A methionine sits on a helix in the middle of this binding site, with a tryptophan on a nearby strand and glutamates and leucines along the same helix. The target is a bacterial HicB family antitoxin from a type II toxin-antitoxin system, and the binder is a nanobody.

Target sequence: MKLPKLTAVIEKEGKWYVATCPELGVASQGRTDEEAEAMLQEAVELLLEEADEAEVRRRLDRGVKVKRLELVHA

Starting nanobody: QVQLVESGGGLVQPGGSLRLSCAASGFTFSKYYIIWVRQAPGKGPEWIAYISPDGGTYRDDSTKGRFTISRDNAKNTLYLQMTSLKPEDTALYYCARGAVTPFLDAYRGPGTQVTVSS

Predicted structure:
């Protein structure tokens, strides 16, 4: 199976940094942004190793799109 | 198959101590973050400690000074040493890899019950 580029979105929520991969619907967390990203990467790798191809395809087929918002000023 | 199996829980009085163990198999134990999580009845899961592949540790403020996480890579075993236990520490304790998503909850152990009561 060919994987598209995957996205890590990281934000601070209270005392935790929360990291999300929206394309696969996976999230994790850590006490720093670096740890949250590492935890997310491990979680994505584990999903890809352990889930069957049909499950991964169903997640990818949800059609998540990540775009940079462009604001138009008058 | 990733497997995690916890042991060492039980009934203990306030102020007591317990050492929890998490025996791991099915993966290269030393290469991953491993997390101690607890869940009290009616509450969501709480990450109370984790250890990185290079030995860095985190412990939640509510347990700081009372709980110590450690790892023995030769035995593929994670430990949680608990001291000065309080009734609010009553929970199911389990170890986990990775994530908070529903899929990756399957990469946790069944847990070991800790009950702190007079």
């Amino acid at each position: 199976m060919k994987l598209p580029k995957l996205t890590a979105v990281i934000e601070k929520e209270g005392k935790w940094y929360v990291a999300t991969c929206p394309e696969l619907g996976v999230a994790s967390q850590g006490r720093t942004d670096e740890e949250a990203e590492a935890m997310l990467q491990e979680a994505v790798e584990l999903l890809l190793e352990e889930a069957d191809e049909a499950e991964v395809r169903r997640r990818l087929d949800r059609g998540v799109k990540v775009k940079r918002l462009e604001l138009v000023h008058a | 198959q990733v497997q995690l199996v916890e042991s060492g829980g039980g009934l203990v009085q306030p102020g007591g101590s317990l050492r929890l163990s998490c025996a791991a198999s099915g993966f290269t134990f030393s290469k991953y973050y491993i997390i101690w999580v607890r869940q009290a009845p009616g509450k969501g899961p709480e990450w109370i400690a984790y250890i990185s592949p290079d030995g860095g540790t985190y412990r939640d403020d509510s347990t700081k000074g009372r709980f110590t996480i450690s790892r023995d890579n030769a035995k593929n075993t994670l430990y949680l040493q608990m001291t000065s236990l309080k009734p609010e520490d009553t929970a199911l304790y389990y170890c986990a890899r990775g994530a908070v998503t529903p899929f990756l909850d399957a990469y946790r152990g069944p847990g070991t019950q800790v009950t702190v009561s007079s």

Every structure and outcome here is a computed prediction, plausible but never measured. Numbering runs sequentially along each chain, with no antibody scheme. Each step changes the baseline, meaning the best nanobody so far.

## Step 1: position 32

Q: In CDR1, Tyr32 rests against the target's Glu42. Does p.Tyr32Lys improve predicted binding, or is it a liability?

A: It improves predicted binding and joins the baseline. Lys32 still touches Glu42, while some CDR3 contacts slip away. No steady salt bridge appears, but a positive charge probably suits this acidic helix.

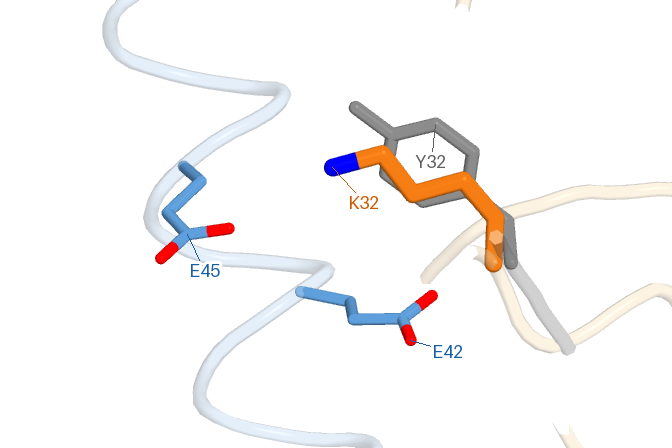
The change p.Tyr32Lys, with the old side chain gray, the new one orange, and the target's Glu42 and Glu45 blue. Only one of the repeated predictions is pictured each time, with dashes for its possible hydrogen bonds; the discussion ignores those that don't recur across predictions.

## Step 2: positions 33 and 97

Q: Tyr33 meets the target's Ala38, Met39 and Glu42, and Arg97 its Leu46. Could you tell me whether p.Tyr33Arg/p.Arg97Tyr improves modelled affinity?

A: No, modelled affinity drops sharply, and the nanobody cannot be placed reliably. Losing the ring against Met39 may matter, but either change could be responsible.

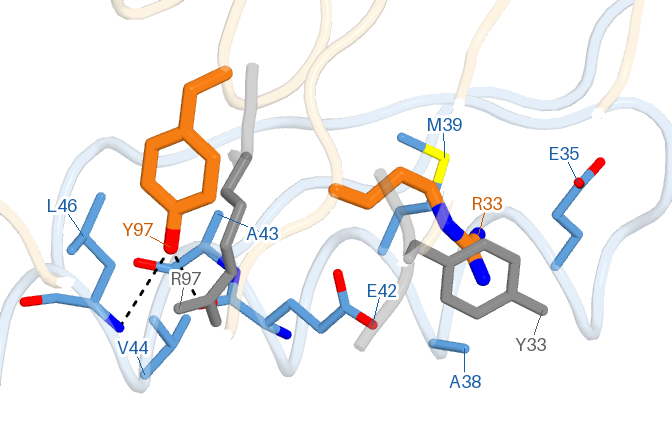
The changes p.Tyr33Arg/p.Arg97Tyr with the target's Ala38, Met39, Glu42 and Leu46.

## Step 3: positions 35 and 103

Q: Ile35 touches the target's Met39, and Phe103 now lies against its Gly25 and Val26. Quick question: is p.Ile35Thr/p.Phe103Arg expected to bind better?

A: No, it is expected to bind far worse, with no dependable docking arrangement. Both changes make a hydrophobic contact polar, and their costs cannot be separated.

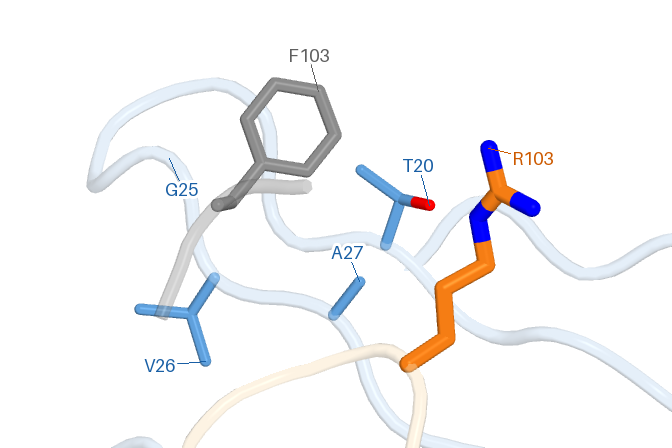
The change p.Phe103Arg, overlaid on the earlier pose, with the target's Gly25 and Val26.

## Step 4: position 104

Q: Leu104, in CDR3, now leans on the target's Leu47. Is p.Leu104Ile a predicted gain or a liability?

A: Neither; it is neutral in the prediction, and the baseline keeps leucine. Ile104 makes no lasting target contact, which suggests that the leucine's contact is worth little.

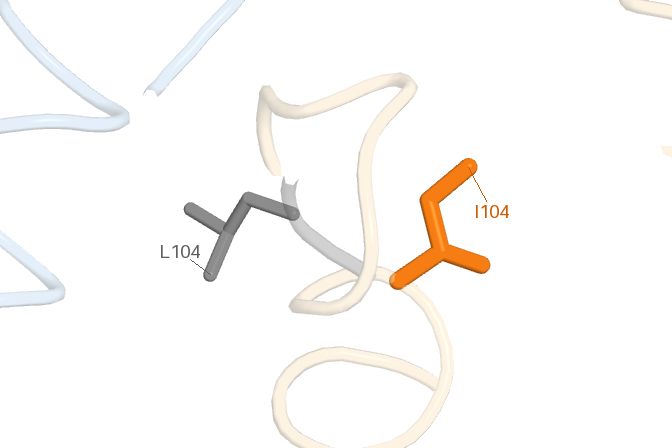
The change p.Leu104Ile, with the old binder overlaid on the new pose and no target residue near enough to draw.

## Step 5: positions 58 and 103

Q: CDR2's Tyr58 lies against the target's Trp16 and Arg31, and Phe103 against its Gly25 and Val26. Can you say whether p.Tyr58Asp/p.Phe103Leu raises computed affinity?

A: No, computed affinity falls steeply, and the binding geometry becomes uncertain. A short aspartate probably cannot cover the tryptophan as a ring does, though Leu103 may share the blame.

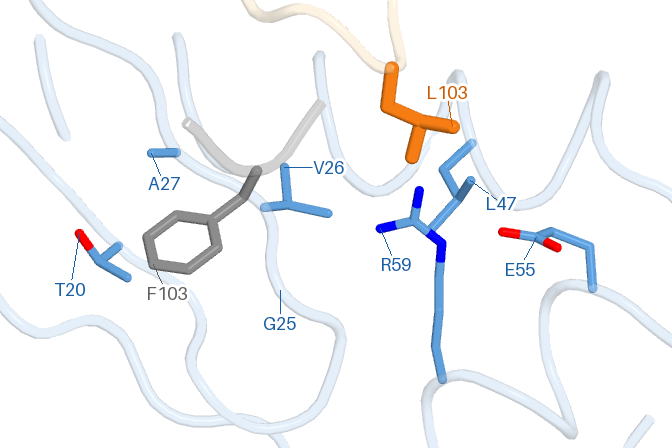
The change p.Phe103Leu, overlaid on the earlier pose, with the target's Gly25, Val26, Leu47 and Arg59.

## Step 6: position 103

Q: Phe103 sits on the target's strand at Gly25 and Val26. Does p.Phe103Tyr make for better predicted binding?

A: No, predicted binding stays about the same, so Phe103 remains. Tyr103 only grazes Gly25, Val26 and Ala27, while the binder's Val100 regains its packing against Ala27. The extra hydroxyl seems tolerated without adding anything.

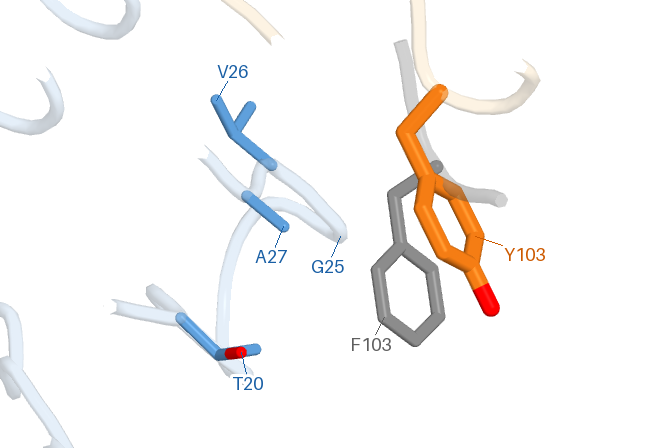
The change p.Phe103Tyr with the target's Thr20, Gly25, Val26 and Ala27.

## Step 7: positions 35 and 50

Q: Ile35 and Tyr50 both touch the target's Met39, and Tyr50 also hydrogen-bonds to its Glu35 and Arg31 backbone. Does p.Ile35Leu/p.Tyr50Met help modelled binding or hurt it?

A: It is a large liability in the model, leaving no trustworthy complex. Methionine cannot replace the tyrosine's hydrogen bonds, a plausible cause, but Leu35 is not tested alone.

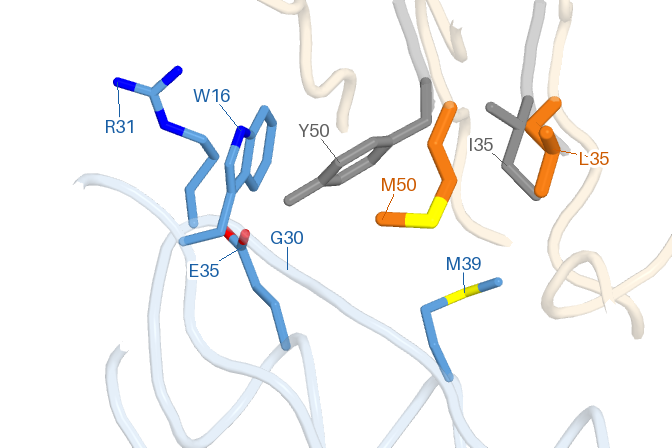
The changes p.Ile35Leu/p.Tyr50Met with the target's Trp16, Arg31, Glu35 and Met39.

## Step 8: positions 97 and 103

Q: Arg97 contacts the target's Leu46, and Phe103 its Gly25 and Val26. Would you tell me whether p.Arg97Asp/p.Phe103Leu improves predicted affinity?

A: No, predicted affinity drops a long way, and no convincing fit emerges. The acidic helix may repel Asp97, although the effect of Leu103 is again mixed in.

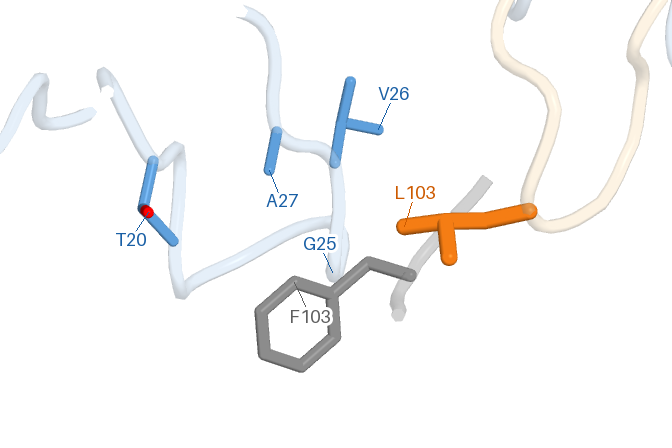
The change p.Phe103Leu, overlaid on the earlier pose, with the target's Gly25, Val26 and Ala27.

## Step 9: positions 100 and 104

Q: Val100 pairs its backbone with the target's Ala27 and touches Ser28 and Gln29, while Leu104 meets the target's Leu47. Is p.Val100Ile/p.Leu104Asp expected to bind better?

A: Yes, expected binding goes up, and both changes enter the baseline. Ile100 keeps those contacts and adds packing against Ala27, while Asp104 has no steady partner on the target. The larger isoleucine may fit the strand more fully, and aspartate may suit an exposed spot, but neither earns the credit alone.

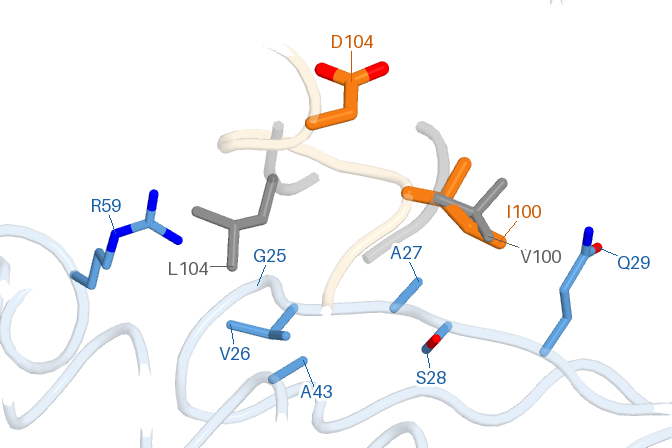
The changes p.Val100Ile/p.Leu104Asp with the target's Ala27, Ser28, Gln29 and Arg59.

## Step 10: position 100

Q: Ile100 runs along the target's Ala27, Ser28 and Gln29, bonded to the Ala27 backbone. Does p.Ile100Pro improve predicted binding, or is it a liability?

A: It is a predicted liability. Pro100 merely brushes Ala27, and the backbone bond disappears, as does the one from the binder's Gly98 to Ser28. Proline has no amide hydrogen and restricts the backbone, which probably spoils the pairing.

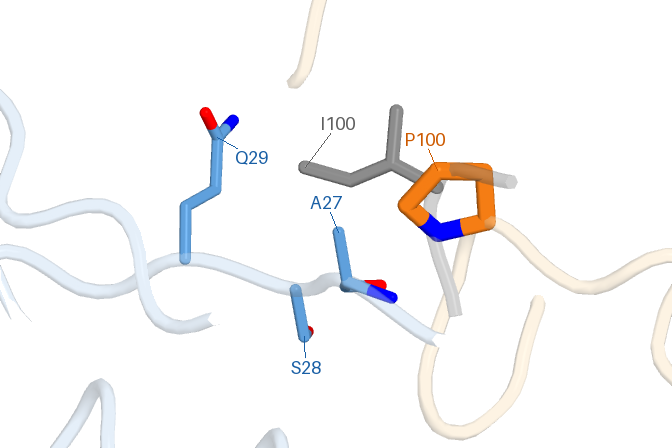
The change p.Ile100Pro with the target's Ala27, Ser28 and Gln29.

## Step 11: position 99

Q: Ala99, in CDR3, only skims the target's Ala27, Ser28 and Ala43. Could you say whether p.Ala99Gly improves computed affinity?

A: No, computed affinity drops sharply. Gly99 takes over from Gly98 in bonding to Ser28, and Lys32 and Arg97 gain salt bridges to the target's Glu45 and Glu49. However, Ile100 loses the target's Gln29, and Phe103 loses Leu47, its current target partner. Alanine may hold the loop in a shape that flexible glycine cannot maintain.

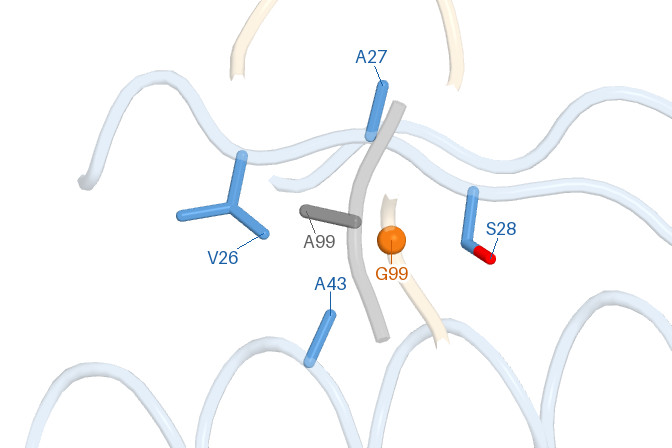
The change p.Ala99Gly with the target's Val26, Ala27, Ser28 and Ala43.

## Step 12: position 33

Q: Tyr33 covers the target's Ala38, Met39 and Glu42, with a backbone hydrogen bond to Glu42. Quick question: does p.Tyr33His bind better in the model?

A: No, modelled binding is worse. His33 adds hydrogen bonds to the target's Glu35 and Glu42, and Lys32 gains a salt bridge to its Glu45, but the Ala38 contact goes. The larger ring's packing seems to outweigh the extra polar bonds.

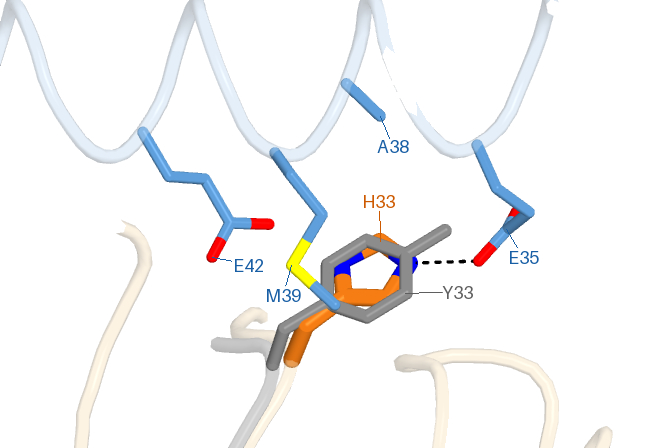
The change p.Tyr33His with the target's Glu35, Ala38, Met39 and Glu42.

## Step 13: position 50

Q: CDR2's Tyr50 nestles among the target's Trp16, Gly30, Arg31, Glu35 and Met39. Does p.Tyr50Val strengthen predicted binding or weaken it?

A: It weakens predicted binding greatly, and the nanobody's placement becomes unreliable. Valine probably lacks both the reach to fill this space and the hydroxyl needed to bond with Arg31 and Glu35.

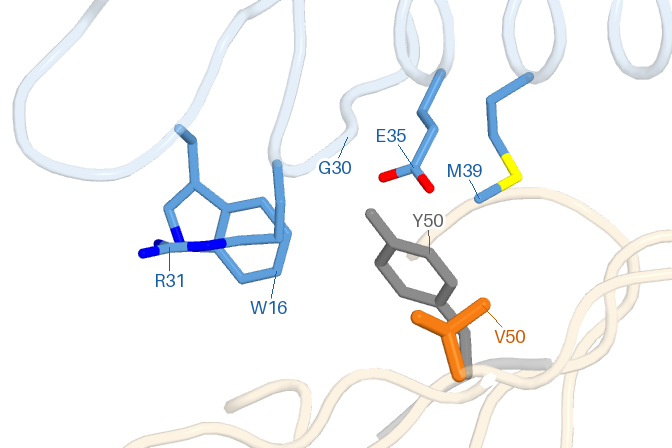
The change p.Tyr50Val, overlaid on the earlier pose, with the target's Trp16, Arg31, Glu35 and Met39.

## Step 14: position 32

Q: Lys32 rests on the target's Glu42. May I ask whether the reversal p.Lys32Tyr improves modelled affinity?

A: No, modelled affinity falls steeply. Tyr32 still touches Glu42, but the nanobody shifts and Phe103 leaves the target's Leu47. As in step 1, the likely lesson is that positive charge helps here.

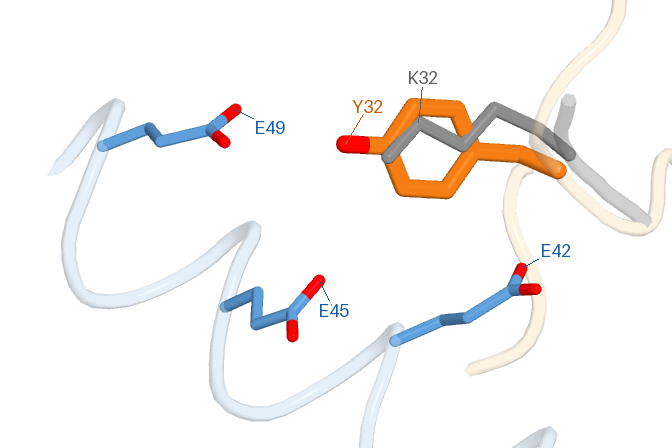
The change p.Lys32Tyr with the target's Glu42, Glu45 and Glu49.

## Step 15: positions 50 and 103

Q: Tyr50 hydrogen-bonds to the target's Arg31 and Glu35, and Phe103 touches its Leu47. Is p.Tyr50Met/p.Phe103Lys predicted to bind better?

A: No, it is predicted to bind far worse, with no credible arrangement to inspect. That fits a need for tyrosine at 50, though Lys103 may also contribute.

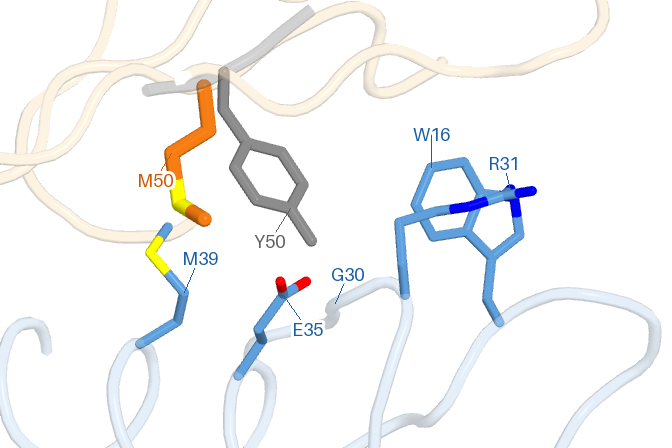
The change p.Tyr50Met with the target's Trp16, Arg31, Glu35 and Met39.

## Step 16: position 106

Q: Ala106, in CDR3, has no steady contact with the target. Does p.Ala106Phe improve computed binding, or is it a liability?

A: It improves computed binding and joins the baseline. Phe106 spreads over the target's Leu46, Leu47, Glu50 and Ala51. Pro102 also gains the target's Val26 and Tyr107 its Ala43, while Tyr50 lets go of Gly30 and Phe103 of Leu47. Burying the helix's leucines under a ring probably drives the gain.

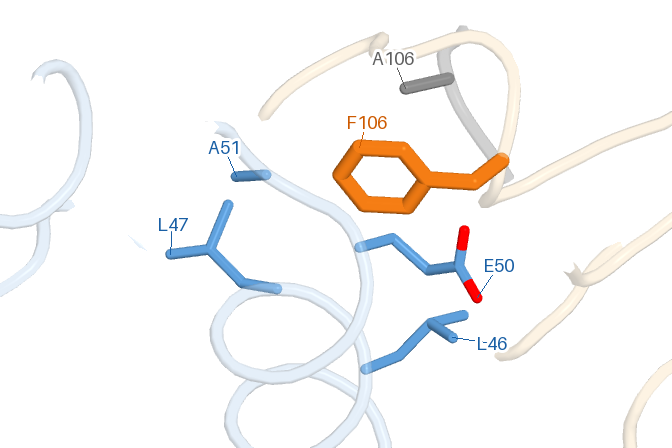
The change p.Ala106Phe, with the old binder overlaid on the new pose, beside the target's Leu46, Leu47, Glu50 and Ala51.

## Step 17: position 97

Q: Arg97, at the start of CDR3, lies against the target's Leu46. Could you tell me whether p.Arg97Gly raises predicted affinity?

A: No, predicted affinity drops sharply, and the complex is too uncertain to read. Glycine removes both packing and charge and may loosen the loop, any of which could matter.

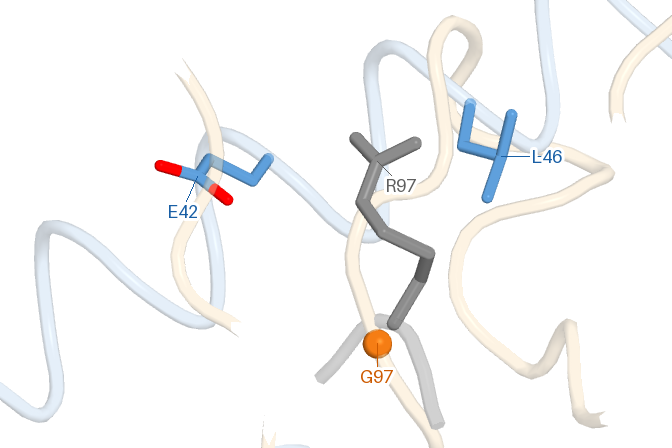
The change p.Arg97Gly, overlaid on the earlier pose, with the target's Glu42 and Leu46.

## Step 18: positions 98 and 106

Q: Gly98 bonds through its backbone to the target's Ser28, and Phe106 covers the target's Leu46 and Leu47. Does p.Gly98Lys/p.Phe106Leu bind better in the model?

A: No, modelled binding is far worse, with no reliable fit. There may be no room for lysine at 98, or leucine may cover the helix less well; the pair leaves this open.

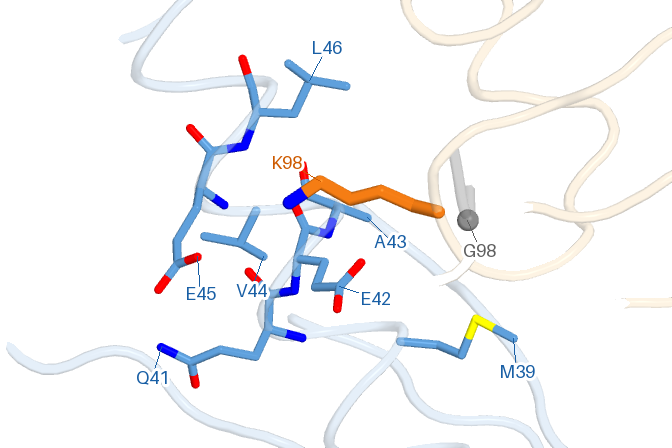
The change p.Gly98Lys, overlaid on the earlier pose, with the target's Met39, Glu42, Ala43 and Leu46.

## Step 19: position 97

Q: Arg97 leans on the target's Leu46. Is p.Arg97Lys a predicted gain or a liability?

A: Neither; predicted binding is about the same, so arginine stays. Lys97 keeps the Leu46 contact and adds a salt bridge to the target's Glu42. Either long, positive side chain seems to serve.

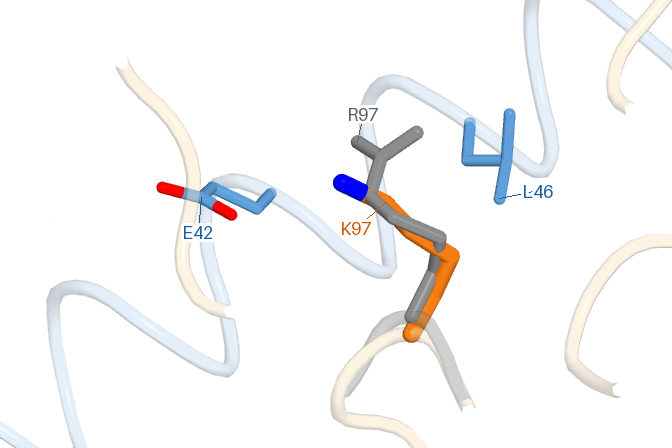
The change p.Arg97Lys with the target's Glu42 and Leu46.

## What the target wants

The best design carries p.Tyr32Lys/p.Val100Ile/p.Leu104Asp/p.Ala106Phe. It is predicted to bind far better than the starting nanobody, and its interface is modelled with confidence.

Final nanobody: QVQLVESGGGLVQPGGSLRLSCAASGFTFSKKYIIWVRQAPGKGPEWIAYISPDGGTYRDDSTKGRFTISRDNAKNTLYLQMTSLKPEDTALYYCARGAITPFDDFYRGPGTQVTVSS

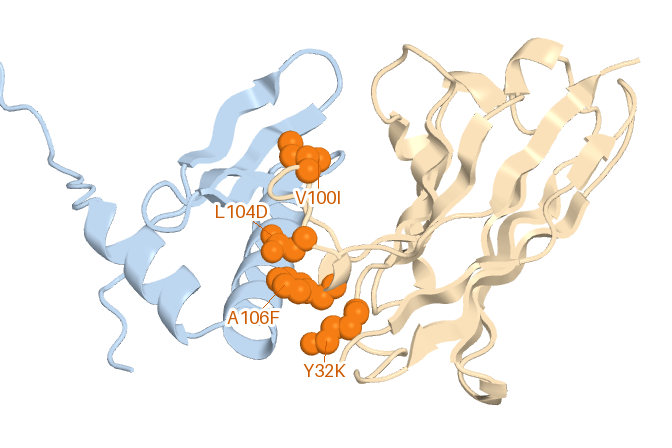
The whole final complex, with the target pale blue, the binder pale orange and the side chains that differ from the start as orange spheres.

Around the target's Met39 and Trp16, the predictions favor aromatic and hydrophobic cover from the binder's Tyr33, Ile35, Trp47, Tyr50 and Tyr58. The case is clearest for Tyr33 and Tyr50, where single replacements lower predicted binding. Ile35 and Tyr58 are changed only in pairs, and Trp47 is untested.

Along the target's acidic helix, they favor lysine at binder position 32, arginine or lysine at 97, and phenylalanine at 106 to cover the target's Leu46 and Leu47. Beside the target's strand from Ala27 to Gln29, they favor a loop that keeps its backbone hydrogen bonds, here through Gly98 and a branched, hydrophobic Ile100, with Ala99 between them. Binder position 104 looks permissive, and 103 accepts either phenylalanine or tyrosine.

The predictions argue against glycine at 97 or 99, proline at 100, and smaller substitutes for the tyrosines at 33 and 50. They also caution against chasing extra hydrogen bonds and salt bridges at the expense of existing packing.